# Shaping a nanobody against a RelE/ParE family toxin

The target is a RelE/ParE family toxin from a type II toxin-antitoxin system of Desulfovibrionales. The site is a largely helical surface, with a hydrophobic centre, charged residues around it and a strand along one side.

Target sequence: MAGDDAAWAVGFTRRAEEDLRGIFAFLSENDGPDIAEAILEKFVRARDSLKELPDRGRIPPELQRVNILSYREIQVAPYRVIYQVNKAAREVYIHVVADGRRNFTELLRERLLMPPVSG

Starting nanobody (VHH) sequence: QVQLVESGGGLVQAGGSLRLSCAASGSIGSFSVMGWYRQAPGKQRELVATISSDGVIAYADSVKGRFTISRDNAKNTVYLQMNSLKPEDTAVYYCRHFLLTSRGLSAYWGQGTQVTVSS

Folding the sequences together gives this model.
């Protein structure tokens, strides 16, 4: 293959899958099915953009402050999508999808920086 | 790759019933949202009903109490039971499938099935 033009594989961690499930359920119950499906469509488009431009996201400020530079984020308003790029495998993994108004300092510490409690 | 095949459309008199099916072939994921949209001649496509693999169900107001969506996870098939049909229900009905796998979130459309309700 000439160059690095091949599309990237983009996946969700199990925790990020749970995030998406919760968002869909919440929006379906509180805002109606049109809004819930519209957000899923936006997430599909966001995933497509990462297949083409895995490095487009910024480093989350909460992680940059503690010199953790291995994660990136994009926004699917009002949600923040936190992901990591594995260049050797040509893979992108989405680790967190959460409402951007939450306390991300605590959230990202718990989700990304703490060892698994069980297992 | 997922393919969606709708069936069960046809011609029915007002007050009658039809049952639509949409079978999804291909990849099976950890989370999905399947649903029905419809488009009448000269009108925009509109959401009819959705059901998630977690059992979250929602309906458009225009069909509540008359239509019932259900799914068979083992057959990867969604159904739309349409009762008390009215001429304004006449449309092409499309299956939509959002699917979350290890390779991310994808969306698919079926080819559509015609429903015609005569007065």

Numbering is sequential along each chain and follows no antibody scheme. The structures and binding effects described here, however plausible, are computed predictions rather than measurements.

The binder's CDR1 and CDR2 loops gather around the target's Arg21 and Phe24, while its framework meets the target's Pro33, Asp34 and Glu37. CDR3 covers the target's Leu20, Leu40, Phe43 and Val44 and reaches the strand at Val10. Each variant is made from the working design, meaning the best so far, and is compared with it.

## CDR3, CDR1 and the helical face

Leu105Gly removes a CDR3 side chain that lies against the target's Leu20, Leu40, Phe43 and Val44, at a position whose backbone hydrogen-bonds to Arg47. The prediction is that this mutation greatly weakens binding. The variant has no reliably modelled placement on the target. Glycine probably leaves the hydrophobic patch uncovered and makes the loop more flexible.

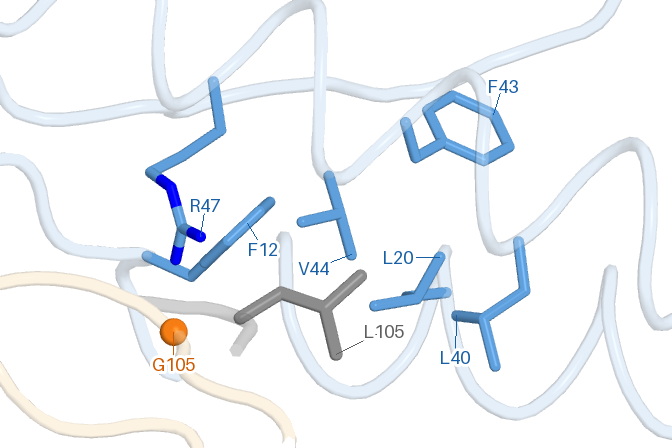
Leu105Gly near target Leu20, Leu40, Phe43 and Val44, with the old residue in gray, the new in orange and the target's residues in blue. The close-ups each come from a single predicted structure, whose polar contacts are dashed; some don't hold up in repeat predictions, and the text doesn't count them.

Arg96Tyr replaces the CDR3 arginine that forms a salt bridge with the target's Glu41. As a result, predicted affinity falls sharply. The bound arrangement becomes uncertain, but a likely cause is the loss of a positive charge facing an acidic stretch of helix.

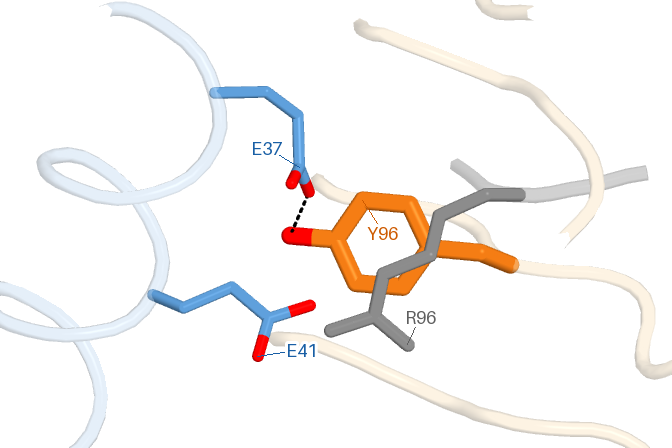
Arg96Tyr with target Glu37 and Glu41.

Val33Tyr enlarges a CDR1 residue that rests on the target's Phe24 and Leu40. If it is introduced, binding is expected to suffer badly. No dependable complex emerges, which suggests that a space suited to valine cannot take a long ring with a polar tip.

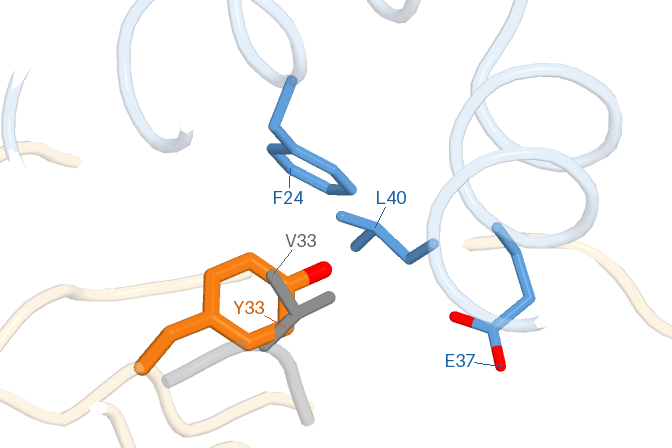
Val33Tyr with target Phe24, Glu37 and Leu40.

## The CDR3 turn and the target's strand

Gly104Lys adds a long, charged side chain where the binder's backbone hydrogen-bonds to that of the target's Val10. In predicted binding, this variant is severely impaired. Its contacts cannot be assigned with confidence. Lysine may be too large for this spot, and the target's nearby Arg47 and Lys51 could repel it.

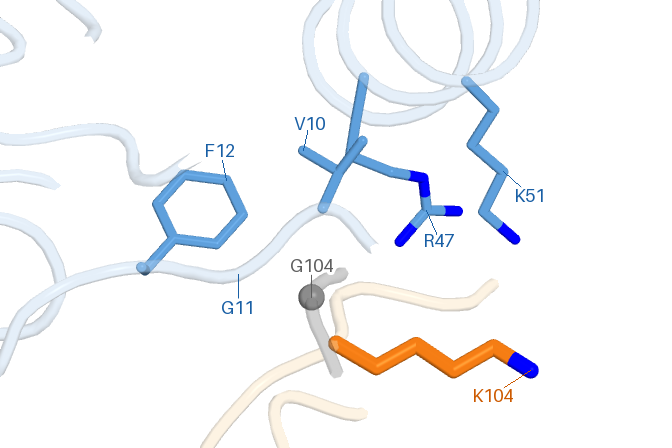
Gly104Lys with target Val10, Arg47 and Lys51.

Thr101Arg changes a CDR3 residue that has no lasting contact with the target. The expectation is that it weakens binding greatly. The arginine only grazes the target's Glu17, while binder Leu105 loses touch with target Leu20 and binder Ser106 loses its hydrogen bond to target Arg47. A residue outside the interface can evidently matter, perhaps by holding its loop in shape.

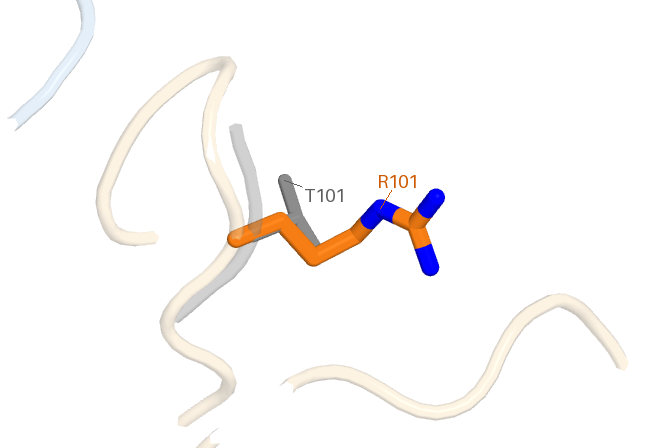
Thr101Arg, with no target residue near enough to be drawn.

## Nonpolar contacts along the helices

Phe98Leu exchanges a CDR3 ring lying across the target's Glu37, Leu40 and Val44 for a branched side chain. With this mutation, computed affinity drops steeply. The variant finds no convincing position on the target. Leucine is still hydrophobic, so the ring's breadth or flatness may be what is missing.

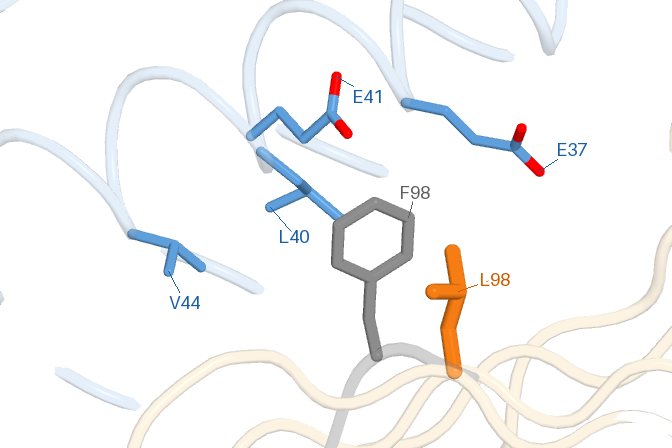
Phe98Leu with target Glu37, Leu40, Glu41 and Val44.

Val56Ser puts a small polar residue in CDR2, where valine touches the target's Phe24 and Ala25. If serine is introduced, the predicted verdict is a large loss of binding. There is no trustworthy structure to inspect, but a hydroxyl is presumably a poor cover for these nonpolar side chains.

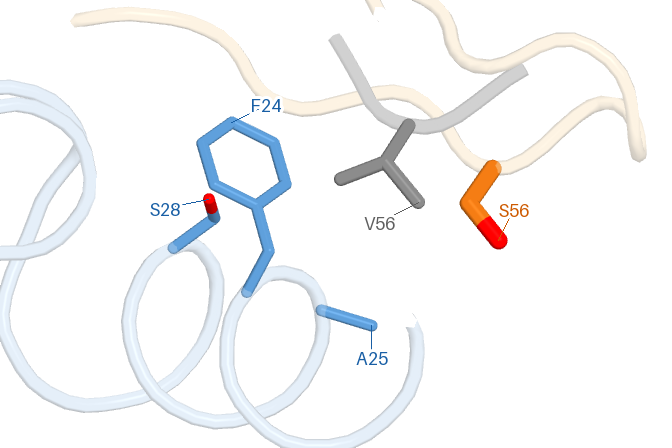
Val56Ser with target Phe24, Ala25 and Ser28.

Phe98Ile again replaces the binder's ring over target Glu37, Leu40 and Val44, now with a side chain that branches next to the backbone. Binding-wise, the variant is modelled as much poorer, and its placement is unresolved. That leucine and isoleucine fare alike points to a need for an aromatic surface here.

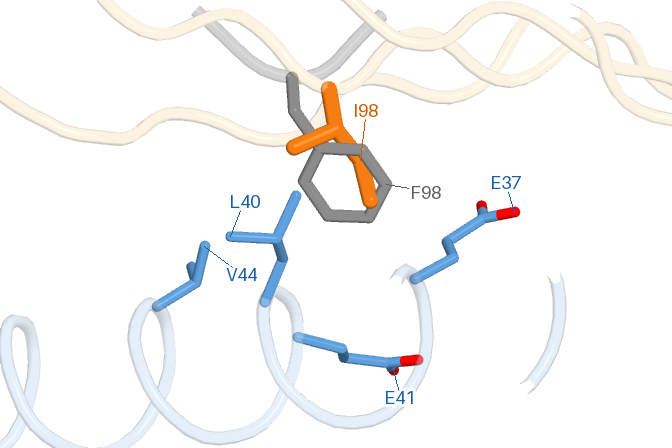
Phe98Ile with target Glu37, Leu40, Glu41 and Val44.

Leu105Phe brings a ring to the CDR3 position that covers the target's Leu20, Leu40, Phe43 and Val44. The prediction is that it strengthens binding. Phenylalanine keeps those partners and also reaches the target's Phe12, although the backbone hydrogen bond to Arg47 disappears. Fuller coverage of the hydrophobic patch seems to outweigh that loss, and this variant becomes the working design.

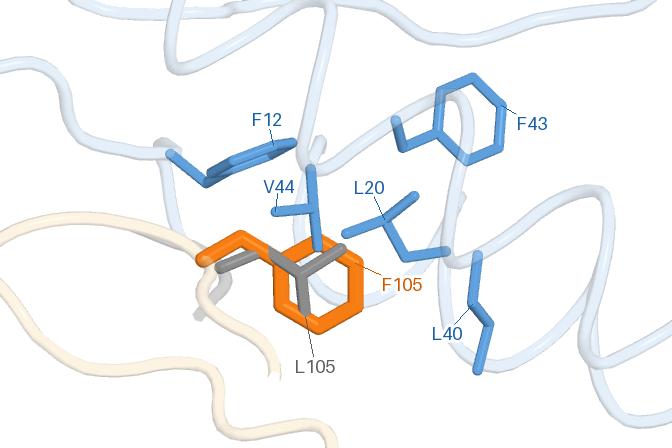
Leu105Phe with target Phe12, Leu20, Leu40, Phe43 and Val44.

## The CDR2 flank and the CDR3 surface

Asp54Tyr replaces a CDR2 aspartate that lies against the target's Arg21 and forms a salt bridge with it. As a result, predicted affinity decreases greatly. No bound arrangement is well supported, so the cause is uncertain, with both the lost charge and the added bulk as candidates.

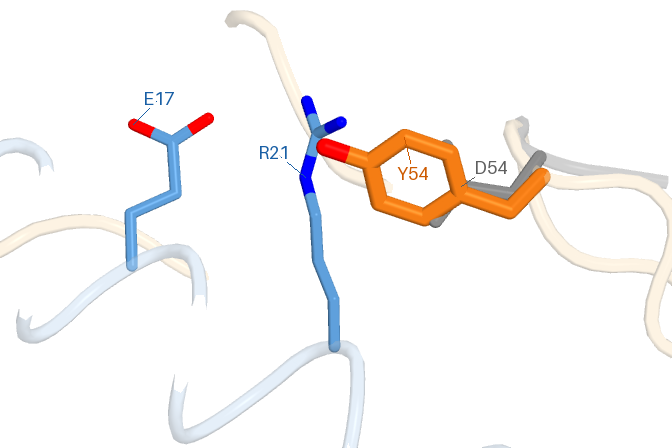
Asp54Tyr, laid onto the earlier design's pose, with target Glu17 and Arg21.

Phe105Val shortens the binder residue that now spans target Phe12, Leu20, Leu40, Phe43 and Val44. If it is introduced, binding is expected to be far weaker. Valine regains the backbone hydrogen bond to the target's Arg47, but within the patch it reaches only Phe43 and Val44. Hydrophobic reach again appears to count for more than that bond.

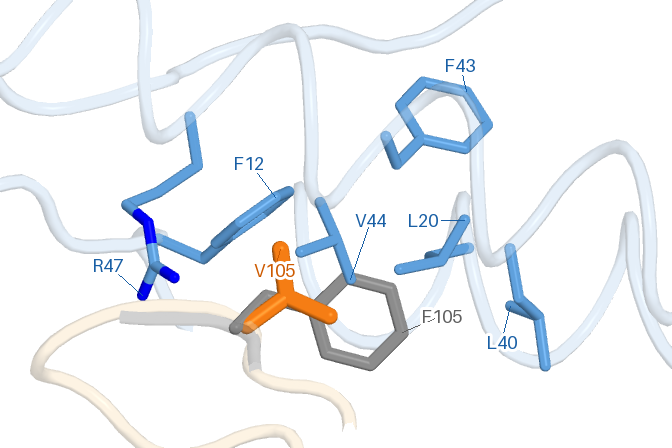
Phe105Val with target Phe12, Leu20, Leu40, Phe43, Val44 and Arg47.

Thr50Arg lengthens a CDR2 residue that, in the working design, lightly brushes the target's Phe24 and Pro33. In modelled binding, the variant is heavily impaired, and it settles into no clear position. Although the target's Glu37 offers an opposite charge nearby, there is probably too little room for arginine.

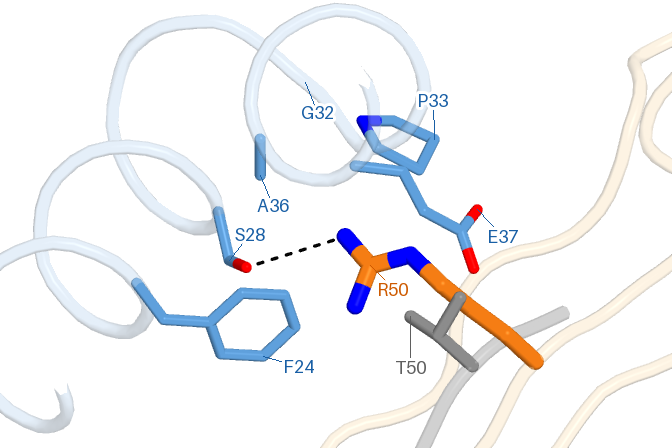
Thr50Arg with target Phe24, Pro33 and Glu37.

Gly104Ser adds a small polar side chain at the CDR3 position whose backbone pairs with the target's Val10. The expectation is that it strengthens binding. Serine makes only glancing contact with target Val10 and Arg47, and the backbone hydrogen bond is no longer seen, so the contacts do not explain the gain. Ser104 joins Phe105 in the working design.

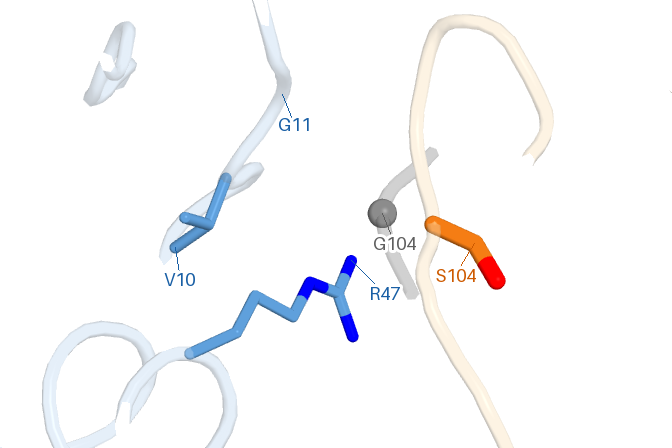
Gly104Ser with target Val10, Gly11 and Arg47.

Phe98Tyr adds a hydroxyl to the binder's ring, which now rests on target Glu37, Leu40, Glu41 and Val44. With this mutation, predicted affinity roughly holds. Tyrosine keeps those contacts and hydrogen-bonds to both glutamates. Elsewhere, binder Ala107 meets target Val44, while binder Leu47 and Thr50 lose contact with target Glu37. The ring seems to be the essential part, and the new bonds may merely repay the lost contacts and the cost of taking polar groups out of water. The working design keeps Phe98.

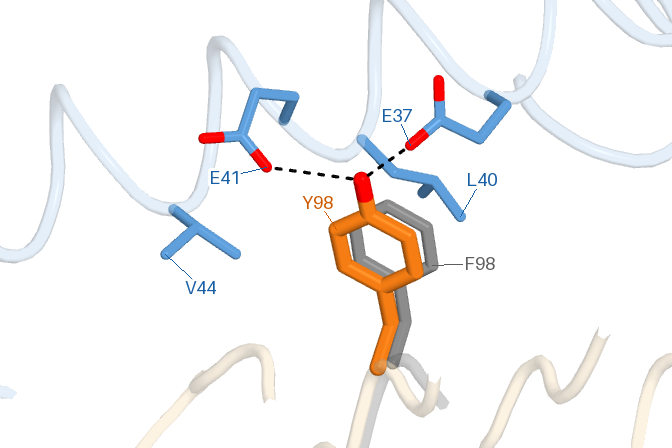
Phe98Tyr with target Glu37, Leu40, Glu41 and Val44.

Ser52Asp places a negative charge in CDR2, where serine sits against the target's Phe24. If it is introduced, the computed verdict is weaker binding. Aspartate still touches Phe24, but the binder's Val56 no longer does. A carboxylate is probably a poor neighbour for the nonpolar ring and may disturb the packing around it.

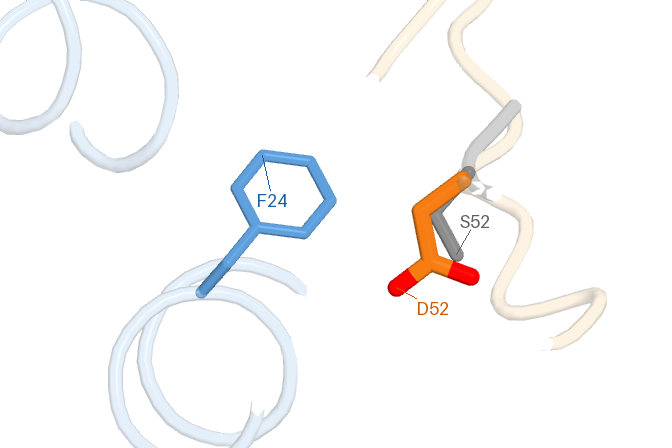
Ser52Asp with target Phe24.

Asp54Tyr is now made in the working design that carries Ser104, again removing the binder's salt bridge to target Arg21. Binding-wise, the variant is predicted to be impaired, though by a smaller margin than before. Tyrosine leans on Arg21, binder Ser30 loses its backbone hydrogen bond to that arginine, and binder Phe31 gains contact with target Glu17. The new packing apparently fails to make up for the lost polar interactions.

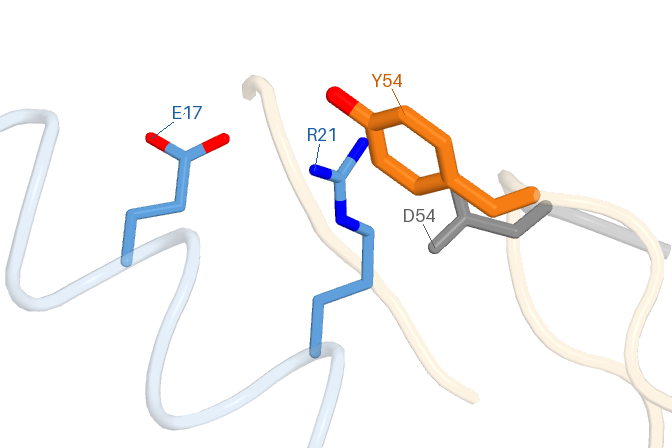
Asp54Tyr with target Glu17 and Arg21.

## From the strand across to CDR1

Ser104Tyr puts a large ring where the binder's serine just reaches target Val10 and Arg47. The prediction is that it weakens binding greatly. Tyrosine touches the same residues just as lightly, so the contacts give no explanation. Taken with the lysine variant, the result suggests that this part of the loop accepts only small residues.

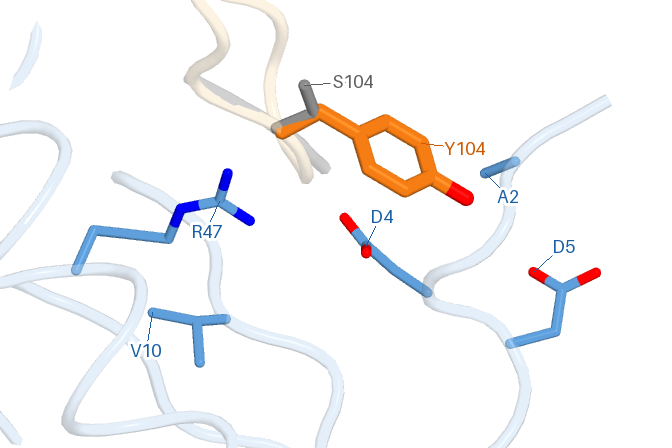
Ser104Tyr with target Ala2, Asp4, Asp5, Val10 and Arg47.

Phe31Trp enlarges the CDR1 ring that lies against the target's Arg21 and Phe24. As a result, predicted affinity increases. Tryptophan keeps both partners and extends to target Glu17, Leu20 and Leu40. At the strand, binder Arg103 now touches target Ala9, and the backbones of binder Arg103 and Ser104 hydrogen-bond to that of target Val10. The salt bridge from binder Asp54 to target Arg21 is lost. Broader coverage of the helices and closer strand pairing plausibly outweigh it, and the mutation is kept.

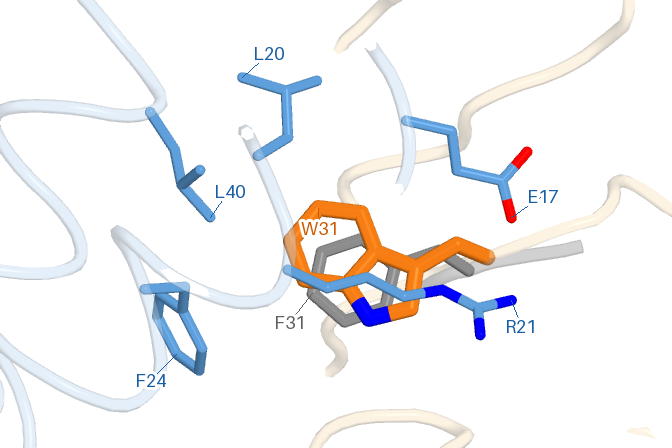
Phe31Trp with target Glu17, Leu20, Arg21, Phe24 and Leu40.

## The whole interface

The best design carries Phe31Trp, Gly104Ser and Leu105Phe. It is predicted to bind far better than the starting nanobody, and its interface is modelled with confidence.

Final sequence: QVQLVESGGGLVQAGGSLRLSCAASGSIGSWSVMGWYRQAPGKQRELVATISSDGVIAYADSVKGRFTISRDNAKNTVYLQMNSLKPEDTAVYYCRHFLLTSRSFSAYWGQGTQVTVSS

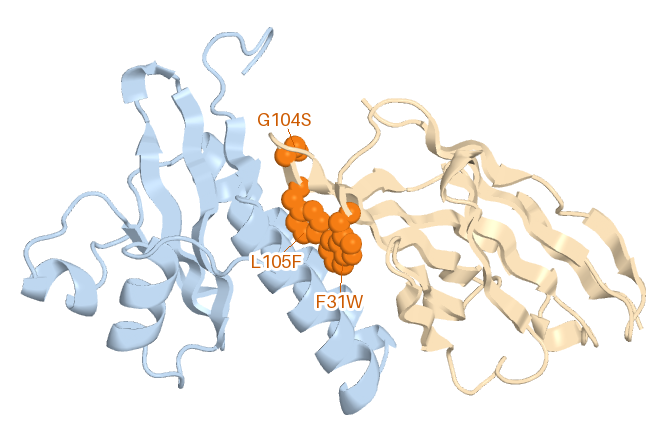
The final complex, with the target in pale blue, the binder in pale orange and the side chains that differ from the start as orange spheres.

The predictions favor broad aromatic side chains over the target's hydrophobic centre. On the binder, that means tryptophan at 31, phenylalanine at 105 and either phenylalanine or tyrosine at 98. Around these, they favor keeping compact nonpolar valines at 33 and 56, and Arg96 opposite the target's Glu41. Beside the target's strand, they favor a small residue at binder position 104, with serine ahead of glycine. Aspartate is preferred to tyrosine at binder position 54, although the best design does without its salt bridge.

The same predictions argue against smaller, nonaromatic residues at binder positions 98 and 105, bulky ones at 33, 50 and 104, and added charge or polarity at 52 and 56, next to the target's Phe24. They also favor keeping the binder's Thr101 over arginine, since even a residue with no steady contact may support the loop that carries much of the interface.